# Interface edits in a minibinder against a Paenibacillus immunity protein

## The starting design

The starting design was a 71-residue, three-helix minibinder modelled against a loop-rich surface of the Immunity MXAN-0049 protein domain-containing protein from Paenibacillus. Nothing was tested at the bench: all structures and effects on binding are a model's predictions.

Target sequence: MCYILLPAEIYPDRYWFKYSFHDSPDHLNFKKGTVQKDWAKSPKFHLQGEVDLGRLLHFDWFMTDGPDLIGPRLASLIRKYAPRDVQLIDAEVTVNGEPLKGFQVPNITSVINCLDMEESVYVPLLPGVHGSPPHFISVAFRPDALQGHGLVRSNEDISLIVASAEFVEACHAESITGIRFQENL

Starting binder sequence: MKTAEELDMELLEAIEIAKKTRKFEKVEELLDELAKVIDELVDENPGDEELHGKLIYMYANLLNQYERIKQ

The predicted pose of the binder on its target:
Amino acid sequence: MCYILLPAEIYPDRYWFKYSFHDSPDHLNFKKGTVQKDWAKSPKFHLQGEVDLGRLLHFDWFMTDGPDLIGPRLASLIRKYAPRDVQLIDAEVTVNGEPLKGFQVPNITSVINCLDMEESVYVPLLPGVHGSPPHFISVAFRPDALQGHGLVRSNEDISLIVASAEFVEACHAESITGIRFQENL
Amino acid sequence: MKTAEELDMELLEAIEIAKKTRKFEKVEELLDELAKVIDELVDENPGDEELHGKLIYMYANLLNQYERIKQ
């Protein structure tokens, strides 16, 4: 059994990070499933206002206007349950004018054909573009869809992140926040 | 005429605003504009798979973010 990884439905606006686009790597570099080798600049994030740090740090997955951002608890779970699937890239994070350590961008580099295209429902992503890839309305998974991986991007739709039942159970056991898991879209 | 990269940045900002205001017309307008720009770039560069892939990732990322906040 596997699950679609989604951001939490309820996430306070004041905890939404801003990415420093002009002073950081291209935000799309971390969403294509390719291992990043060299970058001259670290990915940089900040919050615009002041926040209660204790309340902020109850989250483990953080909303941003750029790449995905995670805290140390979720990073540790990834190292344990999906170490070959994710490149963890140190991020420079500023909150209340002070740098925080332990935040990382999770670049999911395992890209796998995991969807049953006959049972899934999709439309063209870009209807006016010849050869457009699919955009899924609902998904059905292939038998043994993840092939032993814990966390992958769907090769059928690179924007879909798919998690193993083992990874999901680990996240629930640690009360990981900021994300949710669904069997379908 | 705006570039795909300029529209990407405008869309990220518009999505942030729409999350707070719950008004999505600007995001939807910019998504349509970006789709048209992508269509033209793909037609003008028919063998450039790297460019096509980047444009597809850009659009998919924005559409996903839009759909997430609209619910």
């Amino acid at each position: 059994m596997c699950y679609i990884l989604l951001p939490a439905e309820i996430y306070p606006d004041r905890y939404w990070f801003k990415y420093s686009f002009h002073d950081s790597p291209d935000h799309l570099n971390f969403k294509k499933g390719t291992v990043q080798k060299d970058w001259a600049k670290s990915p940089k994030f900040h919050l615009q206002g002041e926040v209660d740090l204790g309340r902020l740090l109850h989250f483990d997955w953080f909303m941003t206007d750029g790449p995905d951002l995670i805290g140390p608890r979720l990073a540790s779970l990834i190292r344990k349950y999906a170490p070959r699937d994710v490149q963890l890239i140190d991020a420079e994070v500023t909150v209340n004018g002070e740098p925080l350590k332990g935040f990382q961008v999770p670049n999911i580099t395992s890209v796998i054909n995991c969807l049953d295209m006959e049972e899934s429902v999709y439309v063209p992503l870009l209807p006016g573009v010849h050869g457009s890839p699919p955009h899924f309305i609902s998904v059905a998974f292939r038998p043994d869809a993840l092939q032993g991986h814990g966390l992958v991007r769907s090769n059928e739709d690179i924007s879909l992140i798919v998690a193993s039942a083992e990874f999901v159970e680990a996240c629930h056991a640690e009360s990981i926040t900021g994300i949710r898991f669904q069997e379908n879209l | 005429m705006k570039t795909a990269e300029e529209l990407d940045m405008e869309l990220l900002e518009a999505i942030e605003i729409a999350k707070k205001t719950r008004k999505f017309e600007k995001v939807e307008e910019l998504l349509d504009e970006l789709a048209k720009v992508i269509d033209e770039l793909v037609d003008e560069n028919p063998g450039d798979e790297e460019l096509h892939g980047k444009l597809i990732y850009m659009y998919a990322n924005l559409l996903n973010q839009y759909e997430r906040i609209k619910q």

Binder helix 1 laid M9 and L12 against target F21, while its E16 and K19 formed salt bridges with target K18 and D13. Helix 2 touched the target loop around V129. Helix 3 ran across the site, meeting target D26, L28, K31 and K32 on one side, target L125, L126, P133 and H135 on the other, and target P7 near its end. Each step was made on the best design so far, called the working design, and compared with it.

## Step 1: D8Q

D8Q was predicted to be harmless but brought no gain, so the starting design stayed in place. On helix 1, both aspartate and glutamine hydrogen-bonded to target H27, suggesting that this contact did not need a negative charge. Contacts shifted elsewhere, with binder R68 and I69 reaching target W16 and binder K20 leaving target D13, to no net effect.

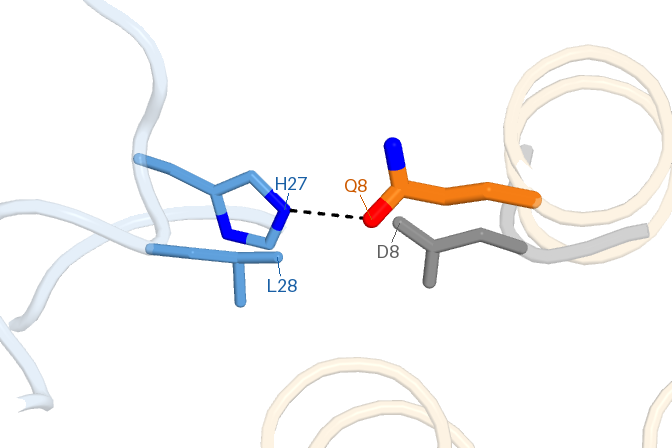
Binder edit D8Q beside target H27 and L28, with the old side chain in gray, the new one in orange and target residues in blue. Here and below, any dashes link polar atoms that lie close in one sampled model; only those that persist from model to model count as bonds in the text.

## Step 2: K54Y

With K54Y, the modelled interaction became far stronger, and the variant became the working design. The lysine on helix 3 had formed a salt bridge with target D26. Tyrosine kept that partner through a hydrogen bond and also lay against target D26 and L28, while binder D39 gained contact with target G128. The ring probably suited this site because it could cover nonpolar surface while still presenting a polar group to the aspartate.

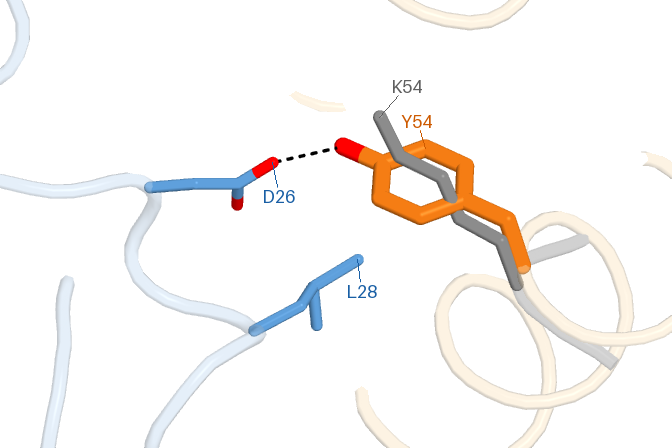
Binder edit K54Y with target D26 and L28.

## Step 3: K20E

K20E came out behind in the prediction and was dropped. The helix 1 lysine had rested against target D13, whereas glutamate found no lasting partner. Replacing a positive charge with a negative one beside an aspartate was the likely cost, although other contacts also moved, including the loss of one between binder N64 and target S159.

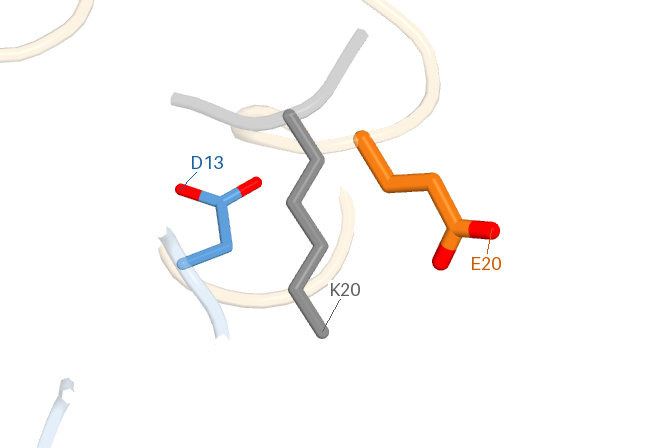
Binder edit K20E with target D13.

## Step 4: Y59E

Y59E was predicted to be very harmful and was not kept. The helix 3 tyrosine had packed against target L125 and L126. With glutamate there, the binder could not be placed reliably on the target, so no new contacts could be described. A plausible cause was the cost of stripping water from a carboxylate to set it against leucines.

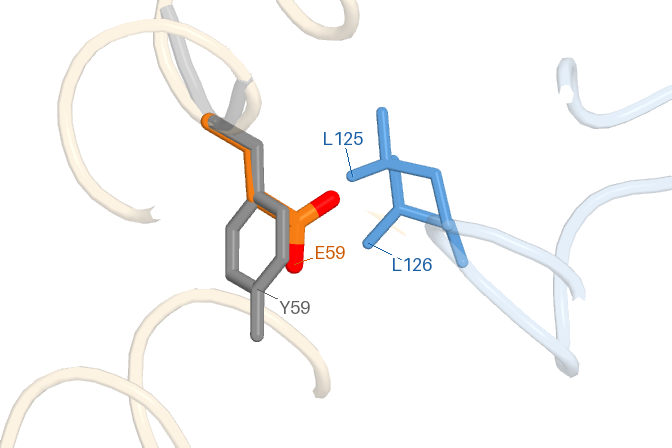
The Y59E variant laid onto the earlier design's pose, with target L125 and L126.

## Step 5: K19Q/A60L

The modelled interaction weakened with K19Q/A60L, and neither edit was carried forward. On helix 1, glutamine kept the lysine's contact with target W16 but removed a positive charge near target D13. On helix 3, leucine pressed against target L125 and S159, which alanine had only grazed. Either the lost charge or crowding by the leucine could have been responsible; the pair did not separate them.

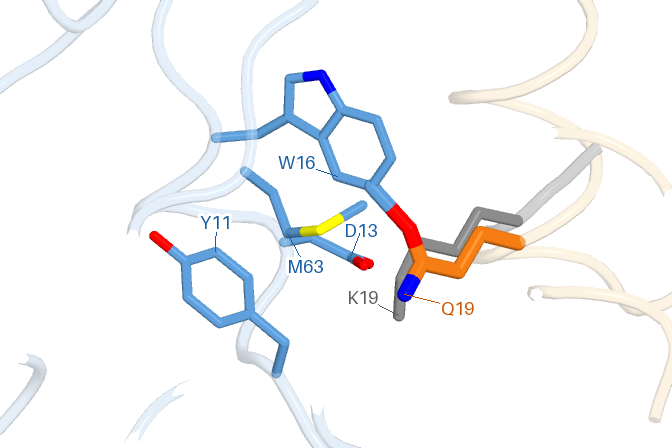
Binder edit K19Q with target Y11, D13, W16 and M63.

## Step 6: D39Q

D39Q came out about level in the prediction, leaving the working design unchanged. Both side chains touched target G128 from helix 2. This contact appeared indifferent to the choice between an acid and a longer, neutral amide.

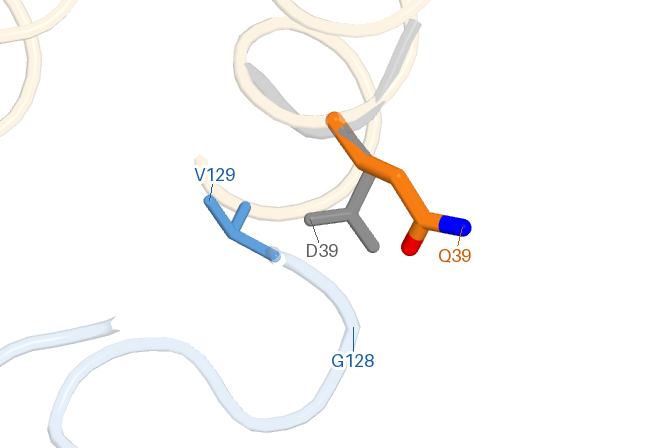
Binder edit D39Q with target G128 and V129.

## Step 7: V42I

V42I was predicted to be harmful and was set aside. Isoleucine on helix 2 met target V129 as valine had. Elsewhere, binder K19 gained a salt bridge with target D13, but binder K20, I38 and D39 lost their respective contacts with target D13, L126 and G128. The extra bulk may have nudged helix 2 away from the target loop.

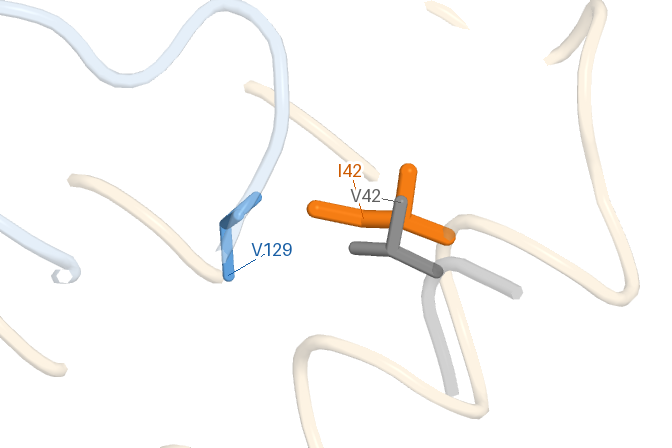
Binder edit V42I with target V129.

## Step 8: I38V

The I38V variant fell behind in the prediction, so isoleucine was retained. It had packed against target L126 from helix 2, while the shorter valine only brushed target L126 and V129. Binder N64 also lost contact with target S159. Removing a carbon probably loosened the nonpolar fit against the loop.

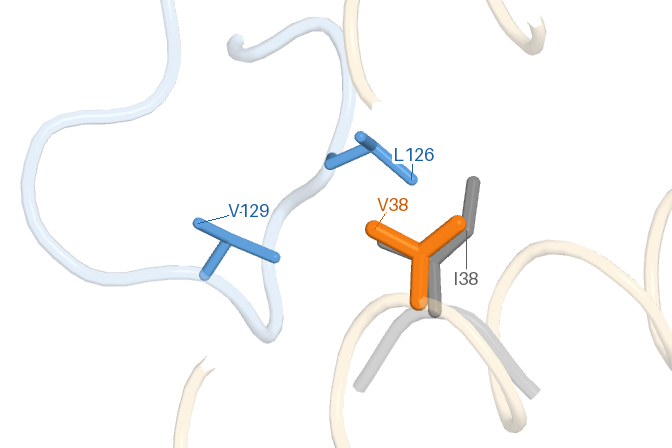
Binder edit I38V with target L126 and V129.

## Step 9: L12W/R68H

L12W/R68H made the modelled interaction far weaker and was rejected. On helix 1, leucine had sat against target F21, but tryptophan held no stable target contact. Further along that helix, E16 lost its salt bridge with target K18, and K19 left target W16. On helix 3, histidine exchanged the arginine's contact with target P7 for a hydrogen bond to target R180, and binder Y57 gained contacts with target L28 and K31. The pattern suggested that a bulky tryptophan had displaced helix 1, but neither edit was tried alone.

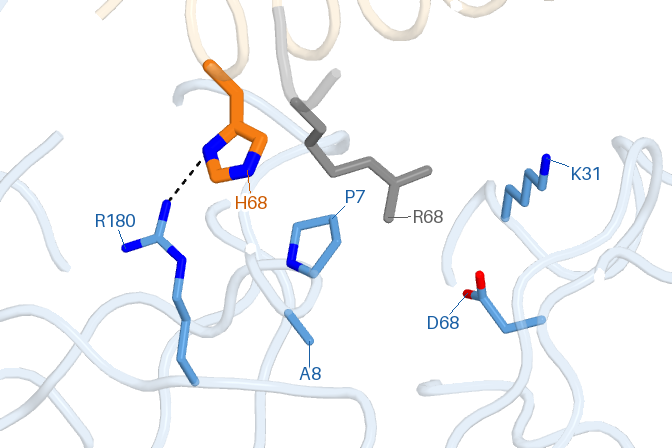
Binder edit R68H with target P7, A8, K31, D68 and R180.

## Step 10: M9W/E16W

The prediction put M9W/E16W behind the working design, which was kept. Both edits lay on helix 1. Binder W9 preserved the methionine's contact with target F21 and added target H22. The tryptophan replacing binder E16 still touched target W16 and removed a negative charge near target D65, but gave up the salt bridge with target K18. That loss may have outweighed the added packing, though the bulk of either ring could also have contributed.

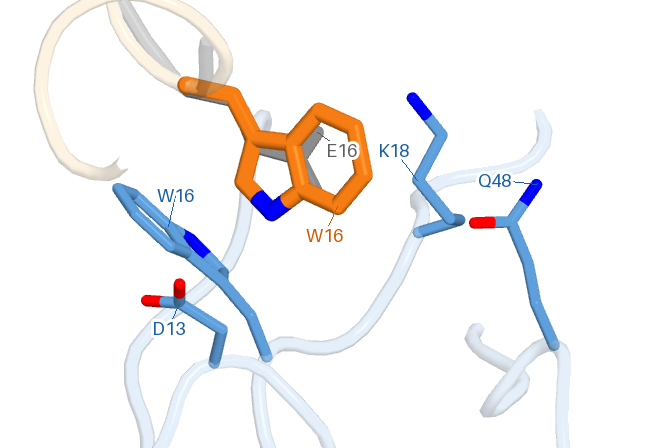
Binder edit E16W with target D13, W16, K18 and Q48.

## Step 11: K19R/R68Y

K19R/R68Y was predicted to be helpful, and both edits joined K54Y in the working design. Arginine on helix 1 stayed against target W16 and formed a salt bridge with target D13, which the lysine had lacked in the preceding working design. Near the end of helix 3, R68 had touched target P7 while sitting close to the like charge of target K31. Tyrosine removed that pairing, packed against target P7, W16 and M63, and hydrogen-bonded to the backbone of target A8. Binder N64 also gained a hydrogen bond to target S159. Better charge matching and aromatic packing were both plausible contributors, and their shares could not be separated.

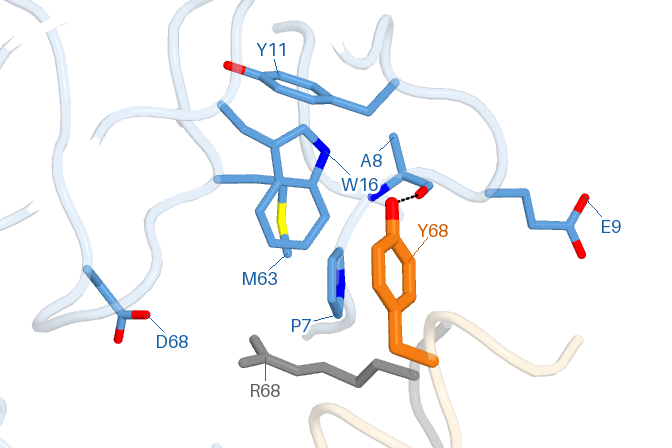
Binder edit R68Y with target P7, A8, E9, Y11, W16, M63 and D68.

## Step 12: I56F/Y59V

The modelled interaction was essentially unchanged by I56F/Y59V, and the pair was not adopted. On helix 3, I56 had reached only target P133, whereas phenylalanine also lay along target L126, V129, G131 and S132. Valine kept the tyrosine's contacts with target L125 and L126. Both edits may have been neutral, or a gain from the new ring may have offset a loss from the smaller valine.

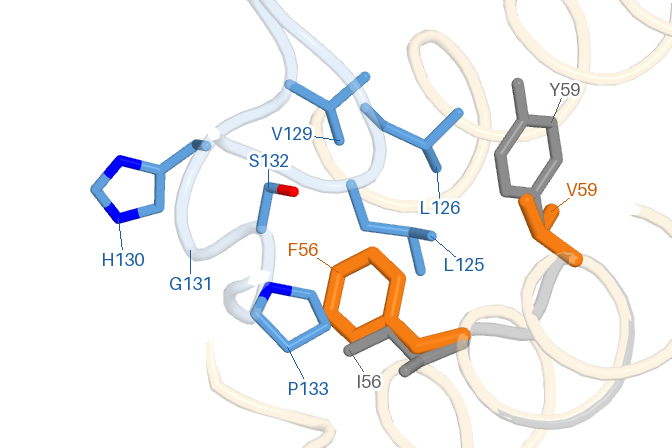
Binder edits I56F/Y59V with target L125, L126 and V129 through P133.

## Step 13: I56F/Y57L

I56F/Y57L came out ahead in the prediction and was carried into the working design. Phenylalanine again spread along the target loop between L126 and P133. Next to it on helix 3, leucine kept the tyrosine's contact with target K32, left target I158 and picked up target L28 and K31. Binder A60 settled against target L125, while binder N61 lost its packing against target K31. The new leucine may have fitted well among target L28 and the nonpolar stems of the lysines. Because I56F was never tried alone, the gain could be assigned only to the pair.

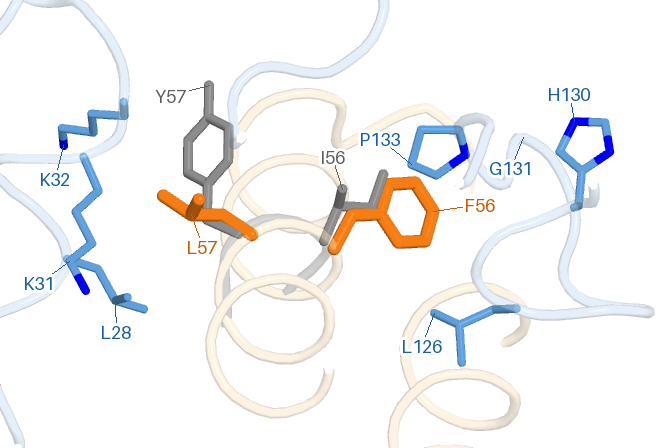
Binder edits I56F/Y57L with target L28, K31, K32, L126, H130, G131 and P133.

## Step 14: Y59E

Repeated on the updated working design, Y59E fell far behind in the prediction and was discarded. Tyrosine had still rested on target L125 and L126, and the glutamate variant again had no dependable binding position. The gains made elsewhere apparently could not compensate for a charge facing this nonpolar patch.

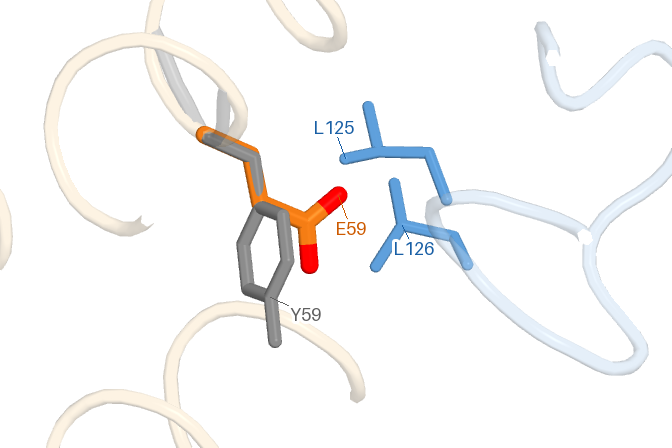
The Y59E variant superimposed on the earlier design's pose, beside target L125 and L126.

## Step 15: Y59F

Y59F was predicted to be harmless, with no clear advantage, so tyrosine stayed. Phenylalanine made the same contacts with target L125 and L126. Together with the valine and glutamate variants, this suggested that binder position 59 needed nonpolar surface and that the hydroxyl added little.

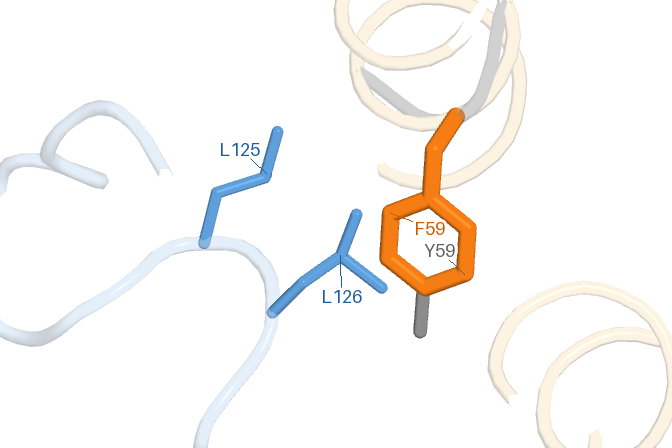
Binder edit Y59F with target L125 and L126.

## The final design

The best design of the series came from step 13 and carried K19R/K54Y/I56F/Y57L/R68Y. It came out far ahead of the starting design in the prediction, with a confidently modelled interface.

Final binder sequence: MKTAEELDMELLEAIEIARKTRKFEKVEELLDELAKVIDELVDENPGDEELHGYLFLMYANLLNQYEYIKQ

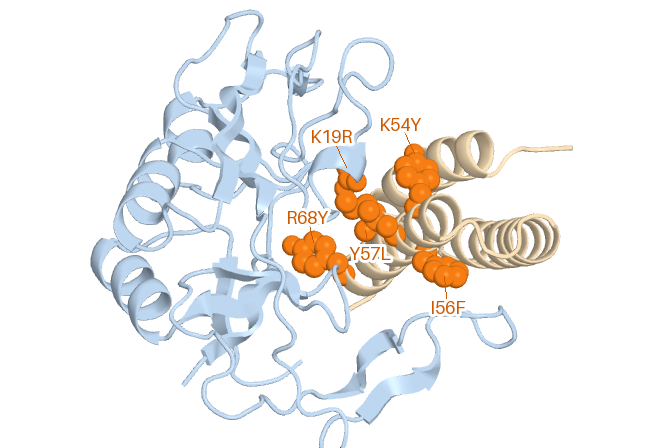
The whole final complex, with the target in pale blue, the binder in pale orange and the side chains that differ from the start as orange spheres.

## What the predictions favored

The predictions favored an interface carried mainly by binder helix 3. The clearest single gain was tyrosine at position 54, which combined a hydrogen bond to target D26 with packing against target L28. Position 59 called for a largely nonpolar side chain against target L125 and L126, with tyrosine and phenylalanine about equal. Phenylalanine at 56 and leucine at 57 were favored together, as were tyrosine at 68 and, on helix 1, arginine at 19 near target D13 and W16. Helix 2 fared best with its existing I38 and V42, where even small size changes were predicted to hurt, while binder positions 8 and 39 tolerated glutamine.

The predictions argued most clearly against glutamate at binder position 59, and also against it at position 20, beside target D13. Paired edits that put tryptophan on helix 1, or combined glutamine at 19 with leucine at 60, were disfavored as well. Extra bulk was therefore no guarantee of a stronger modelled interaction: the favored designs covered the target's nonpolar patches while keeping complementary charges beside target D13 and K18.